# A nanobody meets a loop and a helix on ribonuclease P protein

A glutamate sits near the start of a helix in the ribonuclease P protein component from Taylorella, just past a loop carrying two prolines and a methionine. This pairing of a negative charge with a nonpolar patch marks the site where our nanobody is modelled to bind.

Target sequence: MLSNEESSFSKRVRLLNPSEFDQVFKKRMIKRGVFLTLHYSKNDFDYPRLGLVIAKKFFKKAVQRNAIKRILREEFRVRKLQLSSNDYVFRAHKALPPMTLTELKRITKTDVLDLFNRIERNDK

Starting nanobody: QVQLVESGGGLVQAGGSLRLSCAASGFTGPIYLSAWYRQAPGKEREWVAAITSSNGETKYADSVKGRFTISRDNAKNTVYLQMNSLKPEDTAVYYCYVISRGAYWGQGTQVTVSA

Here is the predicted structure of the unmutated complex.
Amino acid sequence: MLSNEESSFSKRVRLLNPSEFDQVFKKRMIKRGVFLTLHYSKNDFDYPRLGLVIAKKFFKKAVQRNAIKRILREEFRVRKLQLSSNDYVFRAHKALPPMTLTELKRITKTDVLDLFNRIERNDK
Amino acid sequence: QVQLVESGGGLVQAGGSLRLSCAASGFTGPIYLSAWYRQAPGKEREWVAAITSSNGETKYADSVKGRFTISRDNAKNTVYLQMNSLKPEDTAVYYCYVISRGAYWGQGTQVTVSA
């Protein structure tokens, strides 16, 4: 168990530049949830990586976008040892009705868990 | 299998009232949010009202505030839209929308408000 990496989100597991994101999107391996789409492709590392695209056009308030991103990073972190060596990109694909931040967090967590579970079932 | 069944639509004169119902069944997880949308002929579907499950907080589009009330009966797993002081511009197909493990739409119910 990697105790220091358990408590933090390492830069080496993040997609940082546009070309990395484009490579994942080009593979067209996609699962759609309530408001998130999970794109994925096999990478050349022996560990999974994470990219996030939470556009302001769908979530105007920074507190909303940050809450979504925090949940995505945490759910990735706790599943890292079980995930295949893919690059994973979560992308918001639509806005939601107005709601409390509490409900947004609950919906986000449920959407993330469902998306990861569906990919795990498809992996042989 | 998830089902959302709207009812309560119809023809009503301006100034009148209708109560829409959306009975939900087949959900395997919690419902986080229920909402109503509407679509007038030639227009895009627009949000009308929402209710959150965690605290029952309601939100309304400006065009219906003070006239429409969304509510939920948790025992019946049913969401309502009480529509008062109806206007001809409220004429639309009204859709129930529920967020749970997924997002689900009803088939819609027609509301027609005559002058």

Every structure here is computed, and every gain, loss or tie is an estimate from computation rather than a measurement. Residues are numbered sequentially along each chain, not by an antibody scheme.

The nanobody starts out using all three binding loops, CDR1 to CDR3. Its L33 and Y97, with framework residues Y37, W47 and K59, gather around target loop residues P97, P98 and M99. Its T52 and S54 meet the target glutamate, E103, while its Y32, I99 and R101 lie farther along the helix. Each variant is made from the running best and compared with it.

## CDR2 and the start of the helix

Q: What happens when CDR2 takes two arginines, T52->R and S54->R?

A: Predicted binding is greatly reduced. Binder T52 originally rests against target M99 and E103, and binder S54 hydrogen-bonds to E103. The variant has no reliable docked position. Arginine beside glutamate sounds attractive, but the long side chains may not fit where the short ones do.

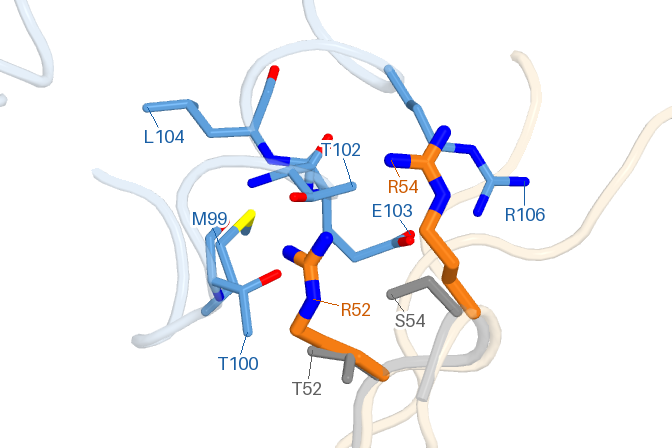
T52->R and S54->R laid onto the earlier pose near target M99, E103 and R106, with old side chains gray, new ones orange and target residues blue. The close-ups each come from a single predicted structure, whose polar contacts are dashed; only those that persist from model to model count as bonds in the text.

Q: How does a single arginine between those positions, S53->R, fare?

A: It underperforms in silico. Binder S53 has no consistent contact with the target, and with R53 the nanobody's placement becomes uncertain. No lost side-chain contact explains the result.

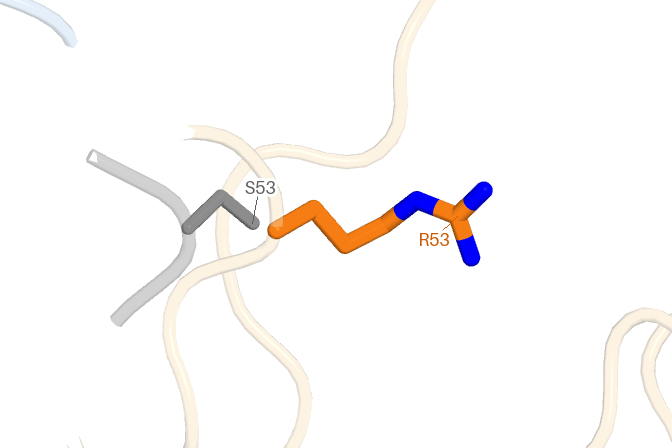
S53->R in close-up, with no target residue near enough to be drawn.

## Around the proline loop

Q: What comes of pairing L33->G in CDR1 with Y97->L in CDR3?

A: The pair falls far behind in silico. Binder L33 and Y97 both lean on target P97, with L33 also reaching M99, and the variant yields no trustworthy complex. Proline rings offer a nonpolar surface, so shrinking both partners probably removes useful cover, though their separate effects are unknown.

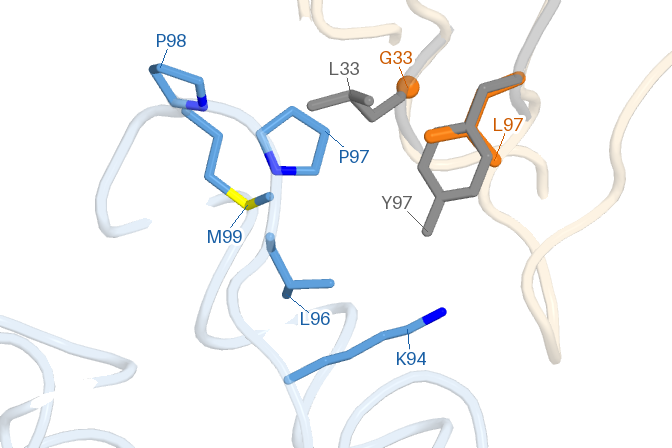
L33->G and Y97->L laid onto the earlier pose beside target K94, P97 and M99.

Q: And L33->I together with S54->L in CDR2?

A: Predicted binding drops sharply. Binder L33's packing against target P97 and M99 and binder S54's hydrogen bonds to target E103 give way to an uncertain arrangement. Isoleucine branches closer to the backbone, and leucine lacks serine's hydroxyl. Either difference could matter.

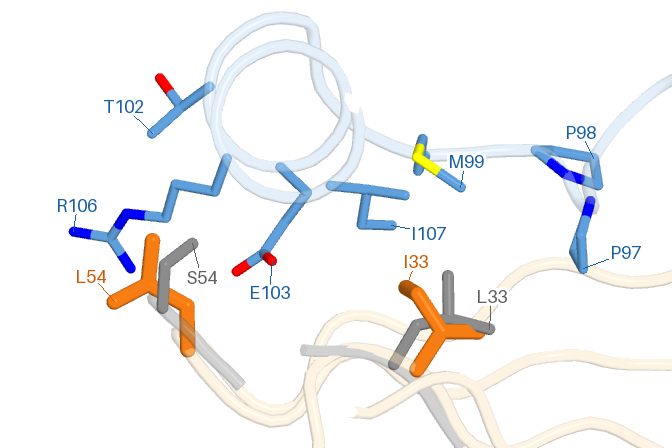
L33->I and S54->L with target P97, M99 and E103.

Q: Does swapping isomers in CDR3, I99->L, make a difference?

A: Yes, it underperforms badly in silico. Binder I99 touches target V34 in a loop and I107 on the helix, whereas the leucine variant cannot be placed with confidence. The two side chains are alike in size and greasiness, which suggests that shape matters here.

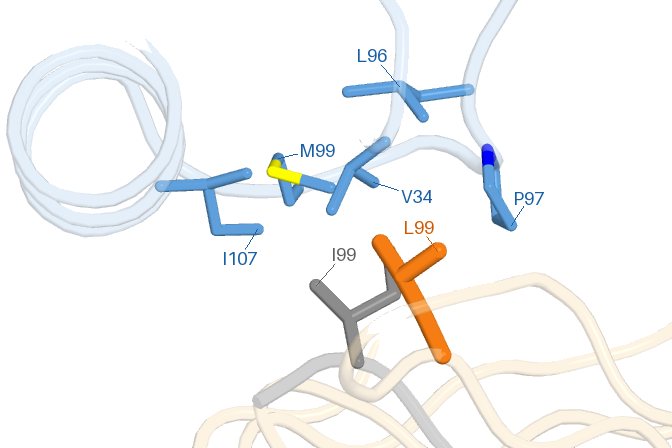
I99->L among target V34, L96 and I107.

## CDR3 and CDR1 along the helix and loop

Q: What does R101->I do in CDR3?

A: Predicted binding is improved, and this variant becomes the running best. Binder R101 contacts target T110, while I101 lies against both T110 and D114, a helical turn apart. Arginine shows no salt bridge to that aspartate, so a compact, branched side chain may simply cover this surface better.

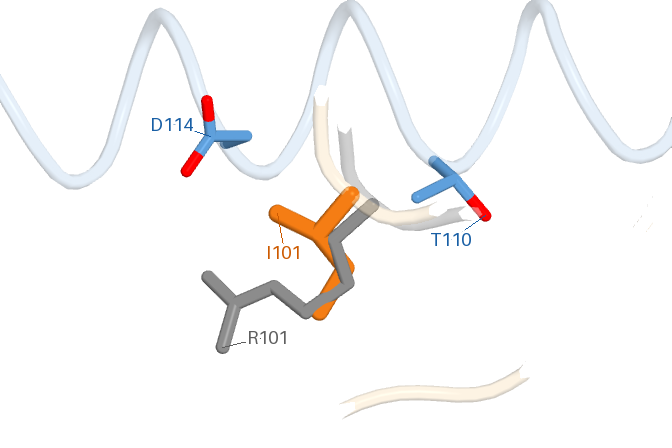
R101->I beside target T110 and D114.

Q: With I101 in place, what follows from Y32->H and L33->Y in CDR1?

A: The variant outperforms in silico, and both mutations are carried forward. Binder H32 keeps the tyrosine's contacts with target R106, I107 and T110, including the hydrogen bond to T110, but lets go of E103. Binder Y33 retains target P97 and M99, adds P98, and hydrogen-bonds to the P98 backbone.

Elsewhere, binder Y37 and W47 leave target P97, and binder Y97 loses a hydrogen bond to target K94. The fuller hold on the loop may outweigh those losses, but neither mutation can take the credit alone.

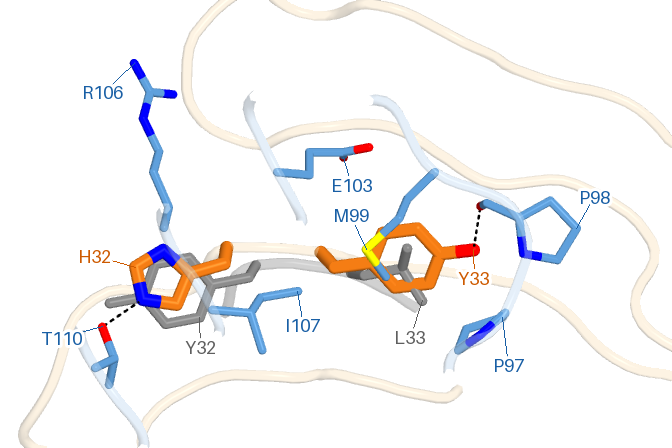
Y32->H and L33->Y with target P97, P98, M99, R106, I107 and T110.

Q: What if arginine returns in this new setting, I101->R?

A: Predicted binding is reduced. Binder R101 keeps target T110 but gives up D114, and a hydrogen bond that the running best makes from binder S54 to target R106 disappears. Isoleucine is thus preferred with either version of CDR1.

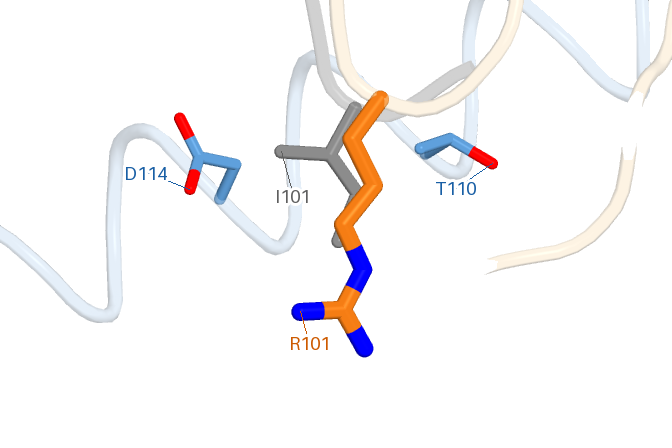
I101->R next to target T110 and D114.

Q: How about a small polar residue there, I101->S?

A: This brings a large loss in predicted binding. Where isoleucine covers target T110 and D114, serine only grazes V34 and T110, and binder H32 also slips off target R106. The order of isoleucine, then arginine, then serine fits a need for nonpolar packing, which arginine's carbon stem could partly supply.

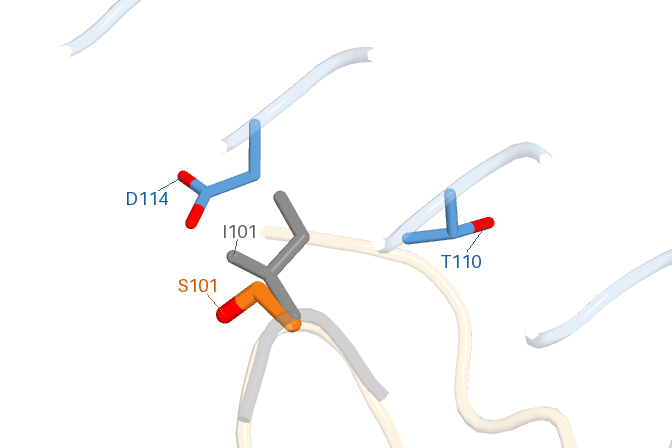
I101->S with target T110 and D114.

Q: Farther along CDR3, what is the effect of A103->F?

A: The variant does much worse in silico. The methyl group of binder A103 sits against target V34, and with phenylalanine no dependable pose emerges. Both residues are nonpolar, so lack of room is the likelier problem.

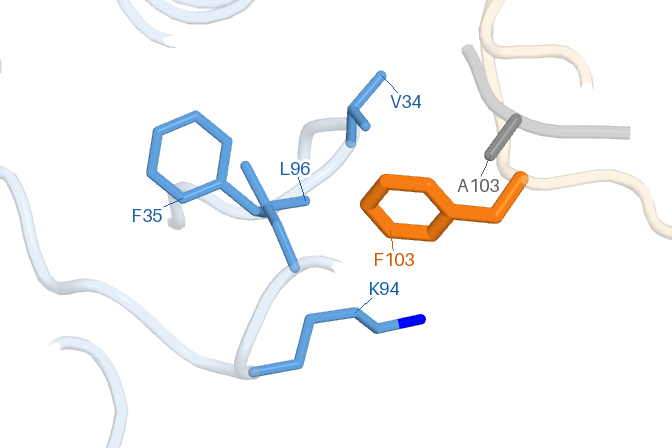
A103->F near target V34, F35, K94 and L96.

Q: Back in CDR1, how does Y33->D turn out?

A: Predicted binding is heavily reduced. Binder Y33 spans target P97, P98 and M99, but the aspartate variant finds no convincing position. A short, charged side chain is probably a poor partner for this nonpolar stretch, and it cannot ordinarily donate a hydrogen bond to the P98 backbone.

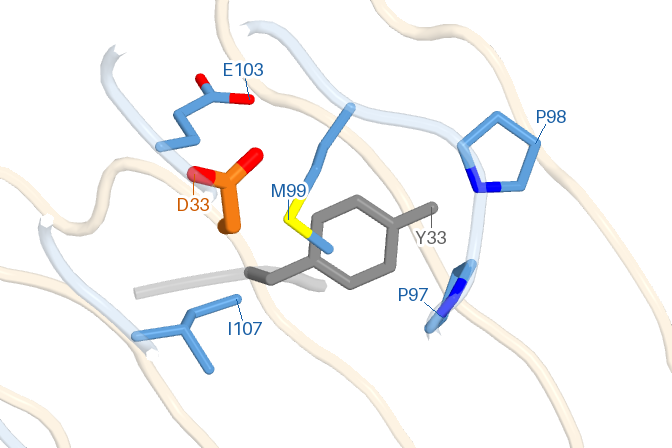
Y33->D facing target P97, P98 and M99.

Q: What about Y33->R combined with I51->R in CDR2?

A: The combination underperforms in silico. The nanobody adopts a different pose, with its R33 away from the proline loop. That arginine now lies against target R118, bringing like charges together, and hydrogen-bonds to the backbone of target K124. Binder position 51 makes no lasting contact before or after, though it could still contribute to the move.

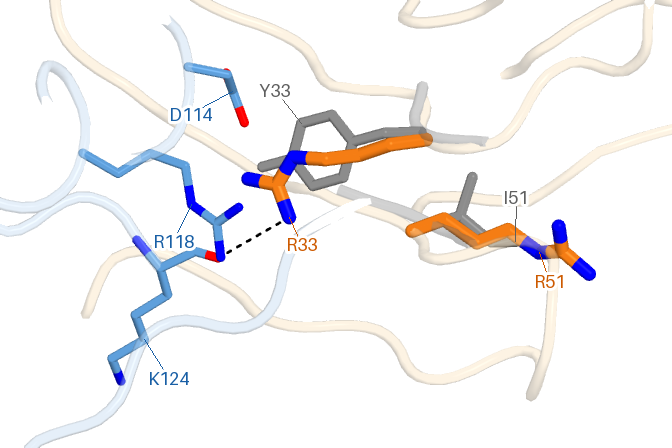
Y33->R and I51->R near target D114, R118 and K124, with the old binder laid onto the new pose.

Q: What does a longer side chain in CDR3, S100->M, bring?

A: It brings a steep fall in predicted binding. Binder S100 only brushes target V34 and T110, and M100 only brushes T110. The hydrogen bond from binder S54 to target R106 is also lost, but these modest changes do not explain so large an effect.

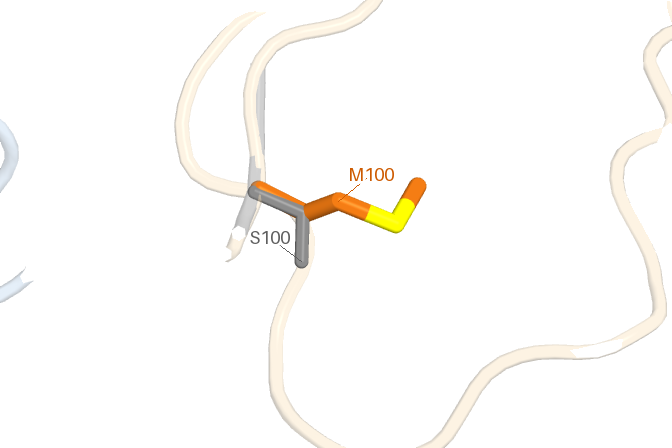
S100->M, with no target residue within drawing range.

## Where the loop meets the helix

Q: How does CDR2 respond to S54->Y?

A: Predicted binding is essentially unchanged, and the running best keeps serine. Binder S54 hydrogen-bonds to target R106. Y54 instead rests against target T102 and R106 and makes a backbone hydrogen bond to E103. The position appears to have room for a ring, with gains and losses roughly cancelling.

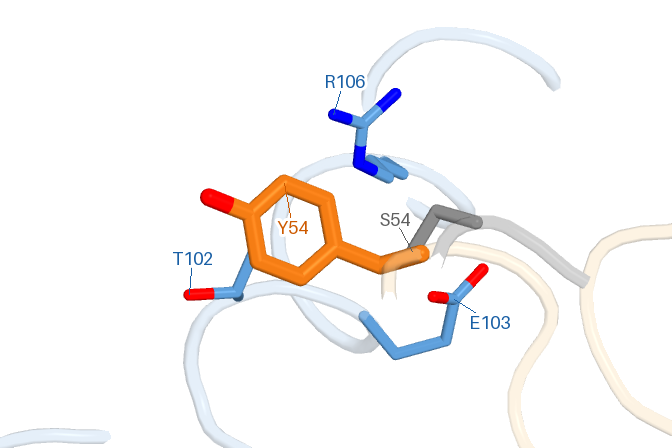
S54->Y alongside target T102, E103 and R106.

Q: What happens when CDR1 loses one hydroxyl through Y33->F?

A: The variant underperforms by a wide margin in silico. Binder Y33 covers target P97 through M99 and hydrogen-bonds to the P98 backbone, whereas F33 leaves the complex poorly defined. The hydroxyl plausibly anchors the ring. Leucine supports a pose in the starting design without that bond, so the need may be specific to an aromatic ring or to this version of CDR1.

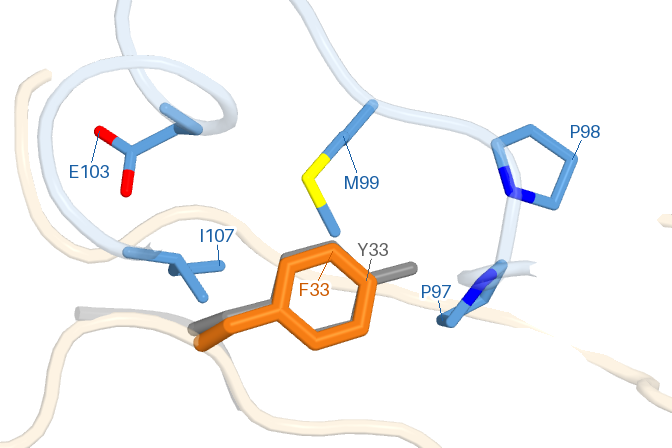
Y33->F beside target P97, P98 and M99.

Q: What does T52->R do by itself in CDR2?

A: Predicted binding is again greatly reduced. Binder T52 touches target E103, and arginine leaves no credible docking arrangement. With binder S54 untouched, this mutation is enough to do the damage here. Opposite charge apparently cannot make up for a poor fit.

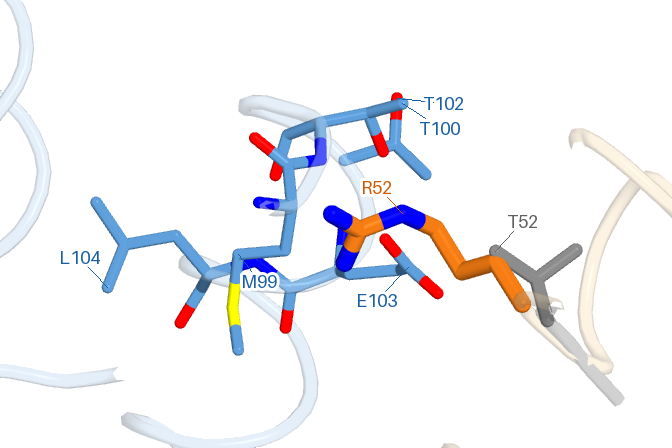
T52->R laid onto the earlier pose near target M99, T100 and E103.

Q: How do two leucines, Y33->L and T52->L, compare with the running best?

A: They trail it by a long way in silico. Binder L33 holds only target P97, losing tyrosine's contacts with P98 and M99 and its hydrogen bond. Binder L52 trades threonine's packing against target E103 for glancing contacts with M99, T100 and E103. Binder W47 regains target P97 and binder Y97 its bond to target K94, while binder K59 loses target M99.

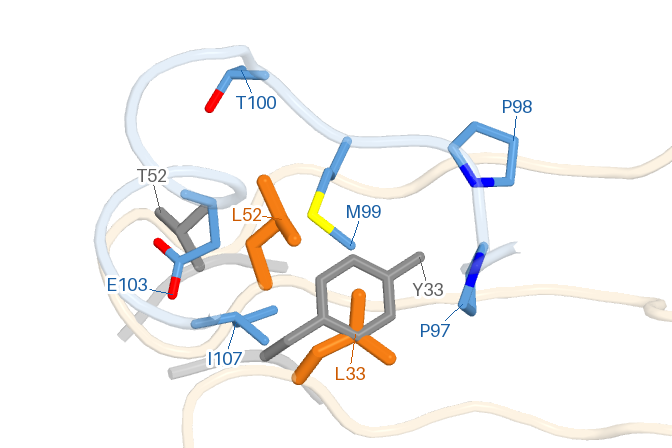
Y33->L and T52->L with target P97, P98, M99, T100 and E103.

Q: And T52->L alone?

A: Predicted binding is improved, making this the running best. Binder L52 extends the packing from target E103 to M99 and T100. The backbones of binder S53 and S54 gain hydrogen bonds to E103, while S54 releases target R106. Leucine seems to fill the junction of loop and helix without arginine's length or charge.

This variant differs from the previous one only at binder position 33, so that loss traces to Y33->L. Leucine at 52 may settle well only while tyrosine holds the neighboring loop.

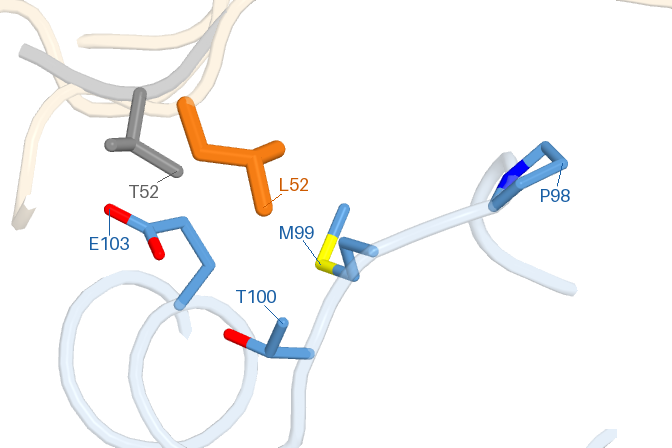
T52->L against target P98, M99, T100 and E103.

Q: With L52 carried forward, what results from G29->F in CDR1 and S53->R in CDR2?

A: The pair underperforms in silico. Binder F29 reaches target T110, where glycine has no stable contact, but binder H32 loses its packing there. Binder R53 gives up serine's backbone hydrogen bond to target E103 and sits near the positive target R106. Repulsion is a reasonable suspect, given that S53->R also underperforms alone in the starting design, but F29 may share the blame.

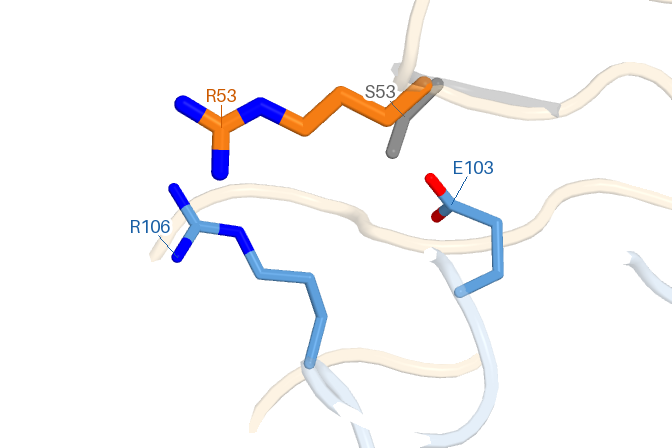
S53->R near target E103 and R106.

## The whole interface

The best design overall is the T52->L variant, which also carries R101->I, Y32->H and L33->Y. It far outperforms the starting nanobody in silico, and its interface is predicted with confidence.

Final nanobody: QVQLVESGGGLVQAGGSLRLSCAASGFTGPIHYSAWYRQAPGKEREWVAAILSSNGETKYADSVKGRFTISRDNAKNTVYLQMNSLKPEDTAVYYCYVISIGAYWGQGTQVTVSA

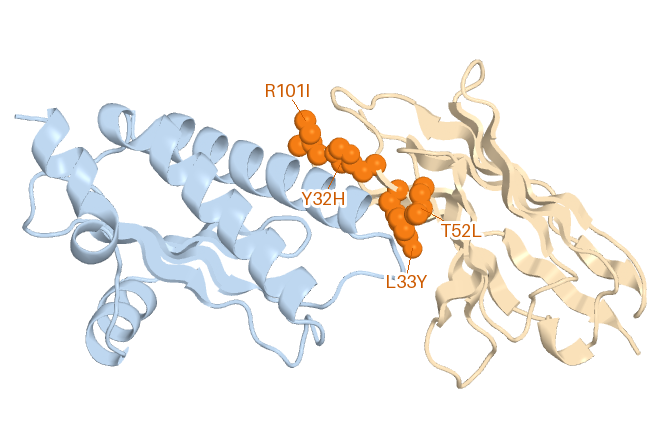
The whole final complex, with the target pale blue, the binder pale orange and the side chains that differ from the start as orange spheres.

At the target's P97, P98 and M99 loop, the predictions favor tyrosine at binder position 33, offering a ring for packing and a hydroxyl for the backbone, with framework W47 and K59 alongside. Around target E103, they favor leucine at binder position 52 and backbone hydrogen bonds from serines 53 and 54. Position 54 also tolerates tyrosine, at least alongside binder T52.

Along the helix, the favored binder has a hydrogen-bonding ring such as H32 facing target T110, and a branched nonpolar I101 across target T110 and D114. Near target V34, it keeps its precisely shaped I99 and small A103.

The predictions argue against arginine at binder positions 52, 53 and 101, despite the acidic target residues nearby. They also disfavor serine at 101, added bulk at 100 or 103, aspartate at 33, and the seemingly mild I99->L and Y33->F. In these models, the target prefers uncharged side chains that fit closely, held by a few well-placed hydrogen bonds.